Shaping a nanobody against an ASCH domain protein

A surface that mixes charged, aromatic and flexible groups poses an awkward chemical problem. Covering its nonpolar parts is favorable, but every polar group stripped of water needs a new partner. The site here, on an ASCH domain-containing protein from Bacillales, is such a mixture, spread over strands, loops and helices.

The target sequence is MKCLTIRQPWATLIALGEKQLETRSWQTAYRGELAIHAGMGIDTTACRQEPFKSALARHGFTVDNLPRGAIIATSRLAGCYEVTQAAADEGWPGGNELVFGDYAPGRYAWKLEDVTALARPIPAKGRLSFWEYPVLEGEQ

The starting binder, a nanobody of 116 residues, is EVKLVESGGGLVQPGGSLRLSCAASGSISIFFFMGWYRQTPGKQRDLVADIFGSSNTNYGDSVKGRFTISRDNTKNTVYLQMNSLKPEDTAVYYCYGFDSYLRKYWGQGTQVTVSS

This is the structural model for those sequences.
């Protein structure tokens, strides 16, 4: 199972559908299933500021109850798009999404679709970039 | 009010080609993403292709190399050139667009049938 580690509260915002794009300095040709792993790191300042605080609170989350060190959702990496100067000049993306990522021109927006929060997070140690979590199937 | 209107569907023989188009109409809505999904009976909609801005393209695996998405930003219109069509490409093709707030809009769909 291919995984991506994301700091809190951004990992939980993705799992909740409050954040639909993940921004990175690097592009990828990978498309398909992508597990969202919440790292051990929490930005506590972000958690206490708007719009993060309200977005989390709509779902019963605070800085104190965010999952850490675990796979918390599954998703599908549906696209990877370079942020252009034209898009930035036109105010893309709008709303909270802009605050929830780094949309400097030349960075990449990764479109995540079919995001499903896990009923039971899977404890795991995260890694940089894409990494593989062993999946327990009938033939492991 | 924003509307997406597809055209260009129809019946074609295997190995043939079709060109779909989708025009956005309505107020001043700007779509940063435009593209196509397709759906066969009893299945969920599958991504065919989309385009961000004028040249950032993305394709589903089953159509890569055969289909080409393009866009005319001055007309807020997206095109899908479908070449080397196969029976498994038979589906209803839905135009879609995402605005700057990532709100998704759908067209009414156009039938593509690939049959000898």
């Amino acid at each position: 199972m291919k995984c991506l580690t994301i700091r809190q509260p951004w990992a939980t915002l993705i799992a909740l559908g409050e954040k639909q794009l993940e921004t990175r300095s690097w592009q990828t040709a990978y498309r398909g299933e992508l597990a969202i792993h919440a790292g051990m790191g929490i930005d506590t300042t972000a958690c206490r500021q708007e719009p993060f605080k309200s977005a989390l609170a709509r779902h019963g989350f605070t800085v104190d109850n965010l999952p850490r060190g675990a796979i918390i959702a599954t998703s599908r990496l549906a696209g990877c798009y370079e942020v252009t100067q034209a898009a930035a000049d036109e105010g893309w993306p709008g709303g909270n999404e802009l605050v929830f990522g780094d949309y400097a021109p030349g960075r990449y927006a990764w479109k995540l679709e079919d995001v499903t929060a896990l009923a039971r997070p899977i404890p795991a140690k995260g890694r940089l970039s894409f990494w593989e979590y062993p999946v327990l199937e009938g033939e492991q | 009010e924003v509307k997406l209107v597809e055209s260009g569907g129809g019946l074609v023989q295997p190995g043939g080609s079709l060109r779909l188009s989708c025009a956005a109409s309505g107020s001043i809505s700007i779509f940063f993403f435009m593209g196509w999904y397709r759906q066969t009976p009893g299945k969920q909609r599958d991504l065919v292709a989309d385009i961000f801005g004028s040249s950032n393209t993305n394709y589903g695996d089953s159509v890569k190399g055969r289909f080409t998405i393009s866009r005319d930003n001055t007309k807020n219109t997206v095109y899908l050139q479908m070449n080397s069509l196969k029976p498994e490409d038979t589906a209803v093709y839905y135009c879609y667009g995402f605005d700057s707030y990532l709100r998704k809009y759908w067209g009414q769909g156009t039938q593509v049938t690939v049959s000898s």

Residues are numbered sequentially along each chain, not by an antibody convention. All structures are computer models, and every binding effect is predicted from them rather than measured. Each design makes one substitution in the binder and is compared with the incumbent, the best design so far.

As far as binding the target goes, phenylalanine 98 to tyrosine is predicted to be beneficial. In the binder's CDR3 loop, Phe98 only grazes the target's Lys111 and Glu113. Tyr98 rests against the lysine and hydrogen-bonds to the glutamate, so the added hydroxyl probably gives the ring a polar anchor. This design becomes the incumbent.

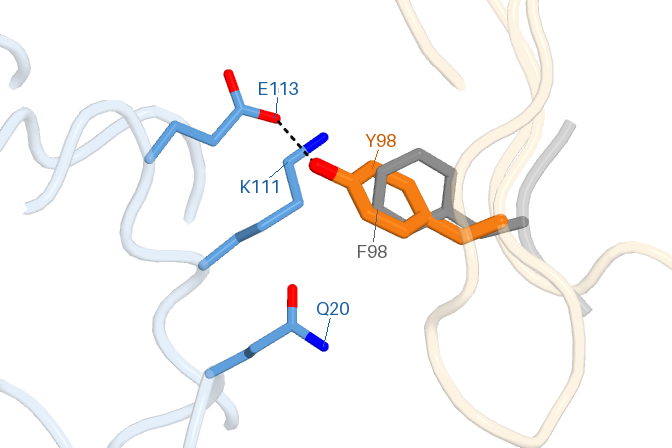
Phenylalanine 98 to tyrosine, with the old side chain in gray, the new one in orange, and the target's Gln20, Lys111 and Glu113 in blue. Only one of the repeated predictions is pictured each time, with dashes for its possible hydrogen bonds; only those that persist from model to model count as bonds in the text.

With serine 100 to arginine, the binder is expected to grip the target better. Ser100, in CDR3, makes a backbone-to-backbone hydrogen bond with the target's Gly94. Arg100 keeps it, and also lies against Gly91 and hydrogen-bonds to its backbone. A long side chain may suit this glycine-rich loop, whose main chain is accessible. The substitution is carried forward.

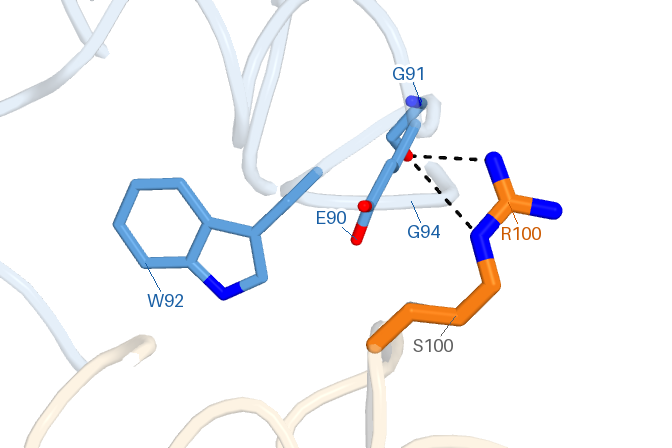
Serine 100 to arginine, beside the target's Gly91, Trp92 and Gly94.

Tyrosine 101 to arginine is likely to be detrimental to binding, relative to the incumbent. The CDR3 tyrosine covers the target's Gly94 and Gly95, whereas arginine reaches only Gly94, and the binder's Arg100 stops resting against Gly91. A flat ring probably fits over glycines better than a flexible chain does. Tyr101 stays.

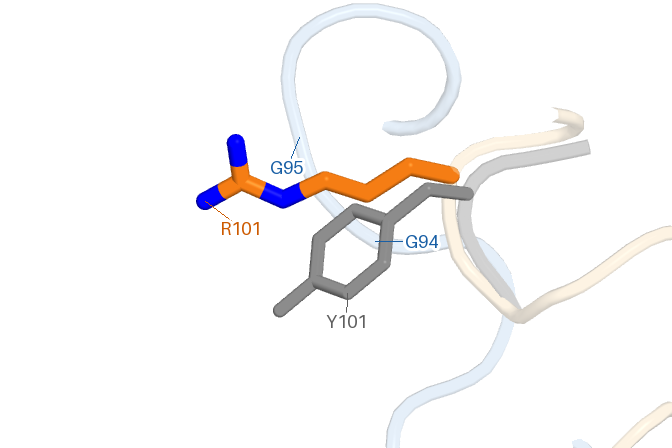
Tyrosine 101 to arginine, beside the target's Gly94 and Gly95.

For target binding, tyrosine 98 to valine is computed to be detrimental. Valine keeps no steady contact where tyrosine meets the target's Lys111 and Glu113, and the binder's Leu102 loses a backbone hydrogen bond to the target's Gln20. Taken with phenylalanine, this suggests that the position needs both reach and a polar tip. Tyr98 stays.

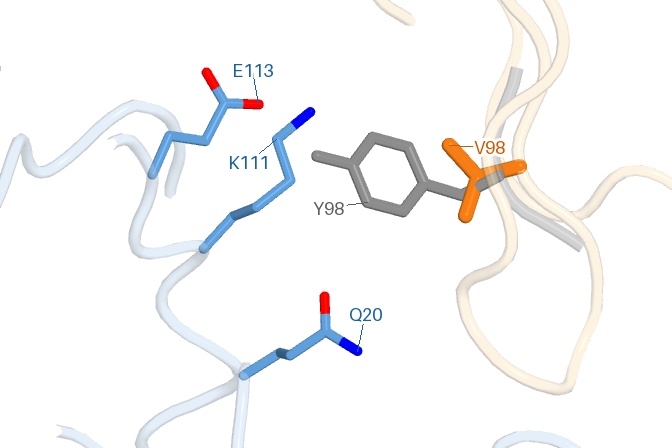
Tyrosine 98 to valine, with the target's Gln20, Lys111 and Glu113.

With leucine 102 to methionine, the modelled binder grips the target far better. Both CDR3 residues touch the target's Leu21 and Glu97 and make the backbone hydrogen bond to Gln20. Methionine gives up leucine's packing against Gln20, while the binder's Phe33 gains contact with the target's Lys111. These small shifts hardly explain so large a gain, though an unbranched nonpolar chain may settle in more easily. This design is the new incumbent.

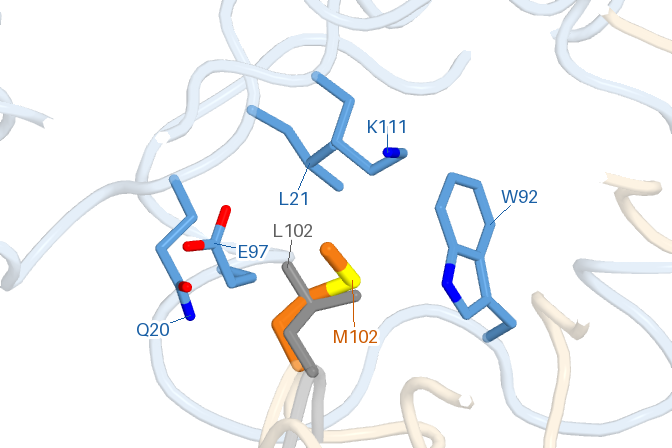
Leucine 102 to methionine, among the target's Gln20, Leu21, Glu97 and Lys111.

Asparagine 56 to phenylalanine is likely to be highly detrimental to binding. In CDR2, Asn56 sits against the target's Tyr81 and hydrogen-bonds to the backbone of Glu82. Phenylalanine touches Glu82 and Thr84 but loses both original interactions, and its ring seems a poor replacement for a small amide. Asn56 is retained.

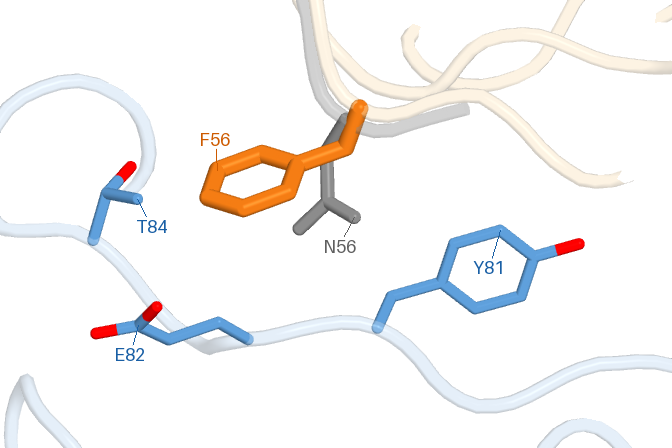
Asparagine 56 to phenylalanine, near the target's Tyr81, Glu82 and Thr84.

As far as binding goes, tyrosine 96 to threonine is predicted to be detrimental. Tyr96, in CDR3, hydrogen-bonds to the target's Lys111. Threonine also has a hydroxyl but makes no lasting contact, presumably because it is too short. The binder's framework also loses Tyr37's hydrogen bond to the target's Arg76 and Lys75's salt bridge with Glu90. Tyr96 stays.

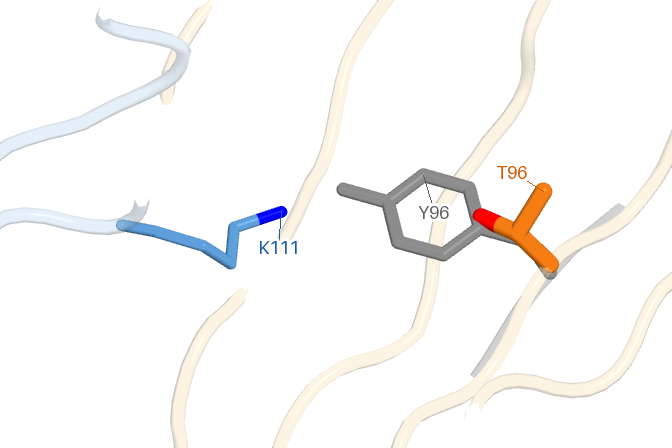
Tyrosine 96 to threonine, with the target's Lys111.

With arginine 100 to lysine, the binder is expected to grip about the same. Lysine keeps the backbone bond to the target's Gly94 but lacks arginine's contacts with Gly91. Those contacts therefore seem dispensable, and arginine's advantage over serine may come from the length or positive charge it shares with lysine. The incumbent keeps Arg100.

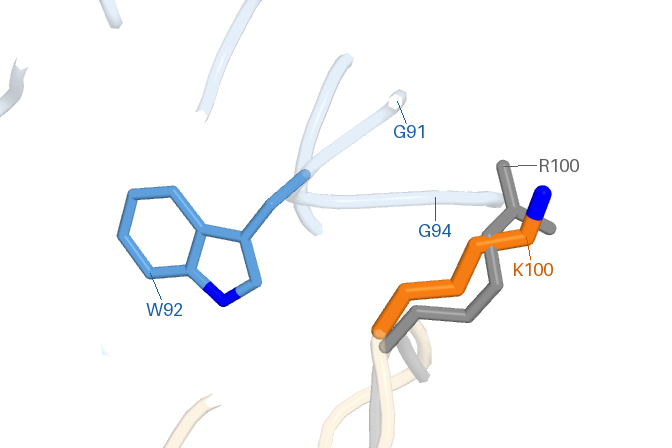
Arginine 100 to lysine, beside the target's Gly91, Trp92 and Gly94.

Relative to the incumbent, aspartate 50 to serine is likely to be very detrimental to binding. Asp50, in CDR2, forms a salt bridge with the target's Lys111 and both touches and hydrogen-bonds to Tyr81. Serine keeps only the hydrogen bond. The binder's Phe33 and Tyr96 also let go of Lys111, and its Asn58 loses a bond to the target's Ala78 backbone. New contacts, including a bond from the binder's Tyr98 to Lys111, apparently cannot replace the charge pairing. Asp50 remains.

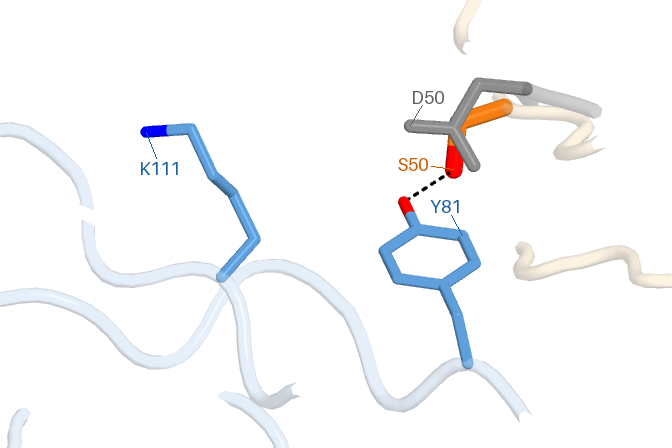
Aspartate 50 to serine, with the target's Tyr81 and Lys111.

In terms of predicted binding, methionine 102 to tyrosine is strongly detrimental. Tyrosine touches the target's Gln20, Leu21 and Lys111, but loses the Glu97 contact and the backbone bond to Gln20. The binder's Tyr37 also loses its bond to the target's Arg76. The rigid ring may be too bulky to sit where methionine does, and Met102 stays.

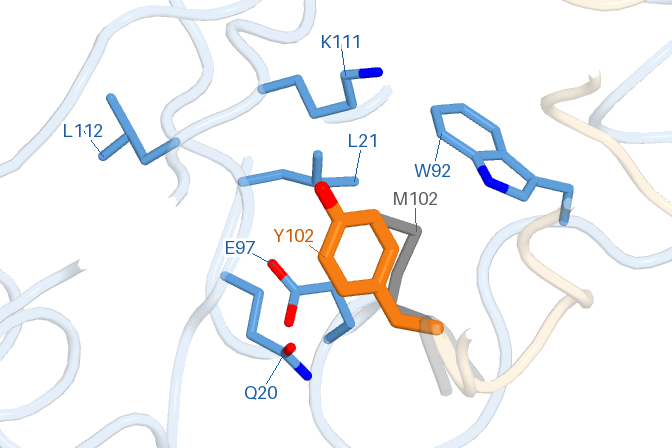
Methionine 102 to tyrosine, among the target's Gln20, Leu21, Glu97 and Lys111.

With methionine 102 to glutamine, the modelled grip is far worse. Glutamine touches the target's Gln20 and Leu21 but likewise loses Glu97 and the backbone bond, and the binder's Phe33 parts from Lys111. Since glutamine is unbranched and close to methionine in size, nonpolar character appears to matter as well as shape. Met102 is kept.

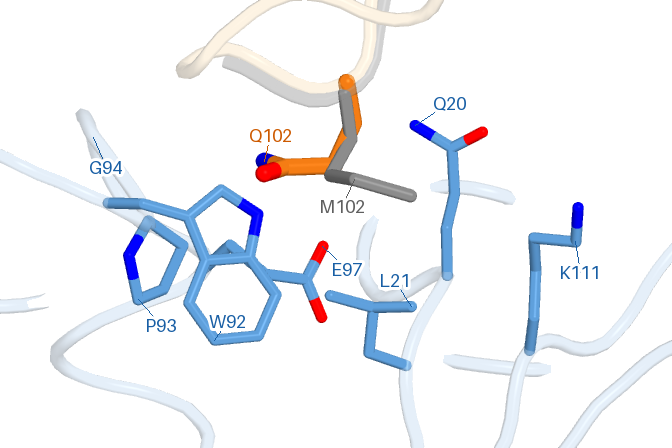
Methionine 102 to glutamine, among the target's Gln20, Leu21, Glu97 and Lys111.

Phenylalanine 32 to methionine is likely to be neutral for binding. In CDR1, Phe32 lies against the target's Glu90 and Trp92, while methionine meets Trp92 and Pro93. The binder's Phe33 and Phe52 leave Trp92, and its Lys75 loses the salt bridge to Glu90. In exchange, the binder's Ile30, Phe33 and Met102 gain the target's Trp92, Leu21 and Gln20, respectively. The gains and losses may roughly cancel, and Phe32 stays.

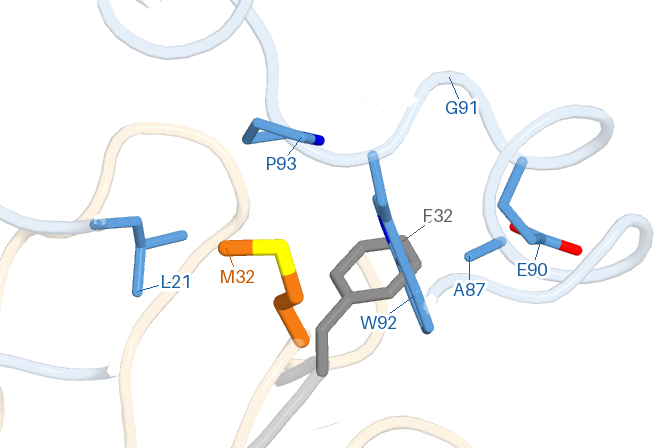
Phenylalanine 32 to methionine, near the target's Glu90, Trp92 and Pro93.

As far as binding goes, lysine 104 to histidine is computed to be strongly detrimental. The CDR3 lysine forms a salt bridge with the target's Glu113, whereas histidine finds no stable partner. Being shorter and mostly uncharged at neutral pH, it probably lacks both the reach and the attraction. Lys104 remains.

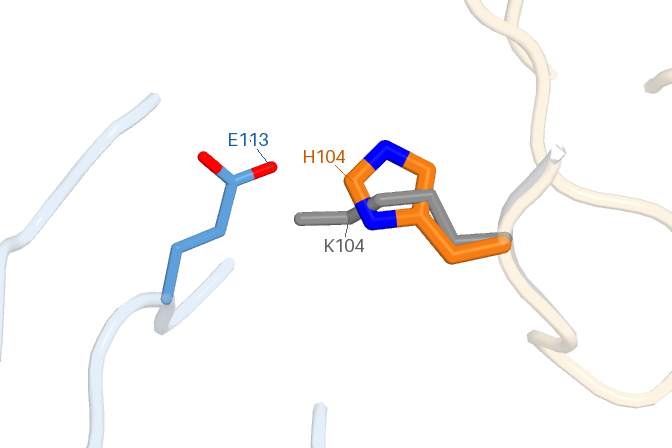
Lysine 104 to histidine, with the target's Glu113.

With asparagine 56 to leucine, the binder is predicted to grip worse. Leucine touches the target's Glu82 but loses the Tyr81 contact and cannot hydrogen-bond through its side chain. It is near asparagine in size, so the missing amide is the likely cost, with phenylalanine's bulk perhaps adding to the larger penalty there. Asn56 stays.

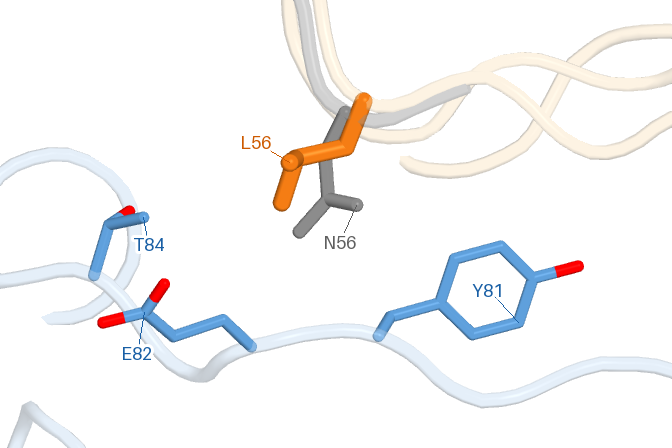
Asparagine 56 to leucine, near the target's Tyr81, Glu82 and Thr84.

Aspartate 50 to valine is likely to be very detrimental to binding, relative to the incumbent. The modelling settles on no reliable arrangement for this complex, so its contacts cannot be read. Chemically, valine can supply neither aspartate's salt bridge to the target's Lys111 nor its hydrogen bond to Tyr81. Asp50 is retained.

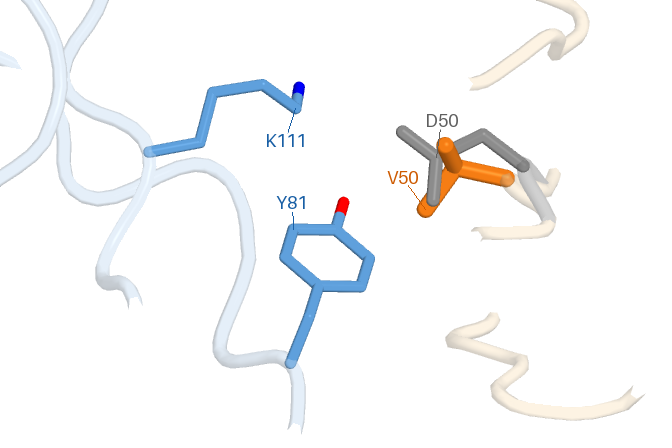
Aspartate 50 to valine, with the variant laid onto the earlier design's pose beside the target's Tyr81 and Lys111.

For binding the target, phenylalanine 32 to leucine is predicted to be detrimental. Like methionine, leucine trades the target's Glu90 for Pro93, with similar shifts around Trp92. Here the binder's Tyr37 loses its bond to the target's Arg76, while the Lys75 salt bridge survives. The contacts do not clearly explain why leucine fares worse than methionine. Phe32 stays.

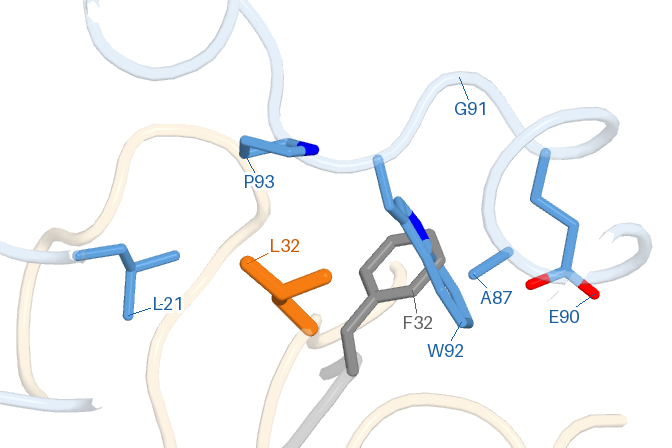
Phenylalanine 32 to leucine, near the target's Glu90, Trp92 and Pro93.

The best design overall combines phenylalanine 98 to tyrosine, serine 100 to arginine and leucine 102 to methionine. It is predicted to bind far better than the starting nanobody, and its interface is modelled with confidence.

Its sequence is EVKLVESGGGLVQPGGSLRLSCAASGSISIFFFMGWYRQTPGKQRDLVADIFGSSNTNYGDSVKGRFTISRDNTKNTVYLQMNSLKPEDTAVYYCYGYDRYMRKYWGQGTQVTVSS

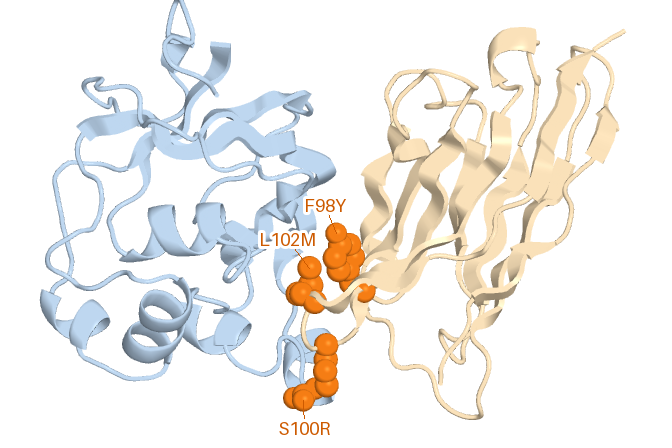
The whole final complex, with the target in pale blue, the binder in pale orange, and the side chains that differ from the start as orange spheres.

The predictions favor a binder that gives the target's Lys111 and Glu113 complementary partners: opposite charges from Asp50 and Lys104, and far-reaching hydroxyls from Tyr96 and Tyr98. Along the target's strand at Tyr81 and Glu82, they favor the small amide of the binder's Asn56. Beside the target's Leu21 and Glu97, they favor a flexible nonpolar chain, with methionine the best tried at binder position 102.

Over the target's glycine-rich loop, the models prefer a ring at binder position 101 and a long, positive residue at 100, either arginine or lysine. The binder's Phe32, Phe33 and Phe52 cover the target's Trp92, with methionine tolerated at 32 and the other two untested. The predictions argue against removing the charges at 50 and 104, shortening the tyrosines at 96 and 98, or placing a nonpolar residue at 56, a bulky or polar one at 102, arginine at 101 or leucine at 32.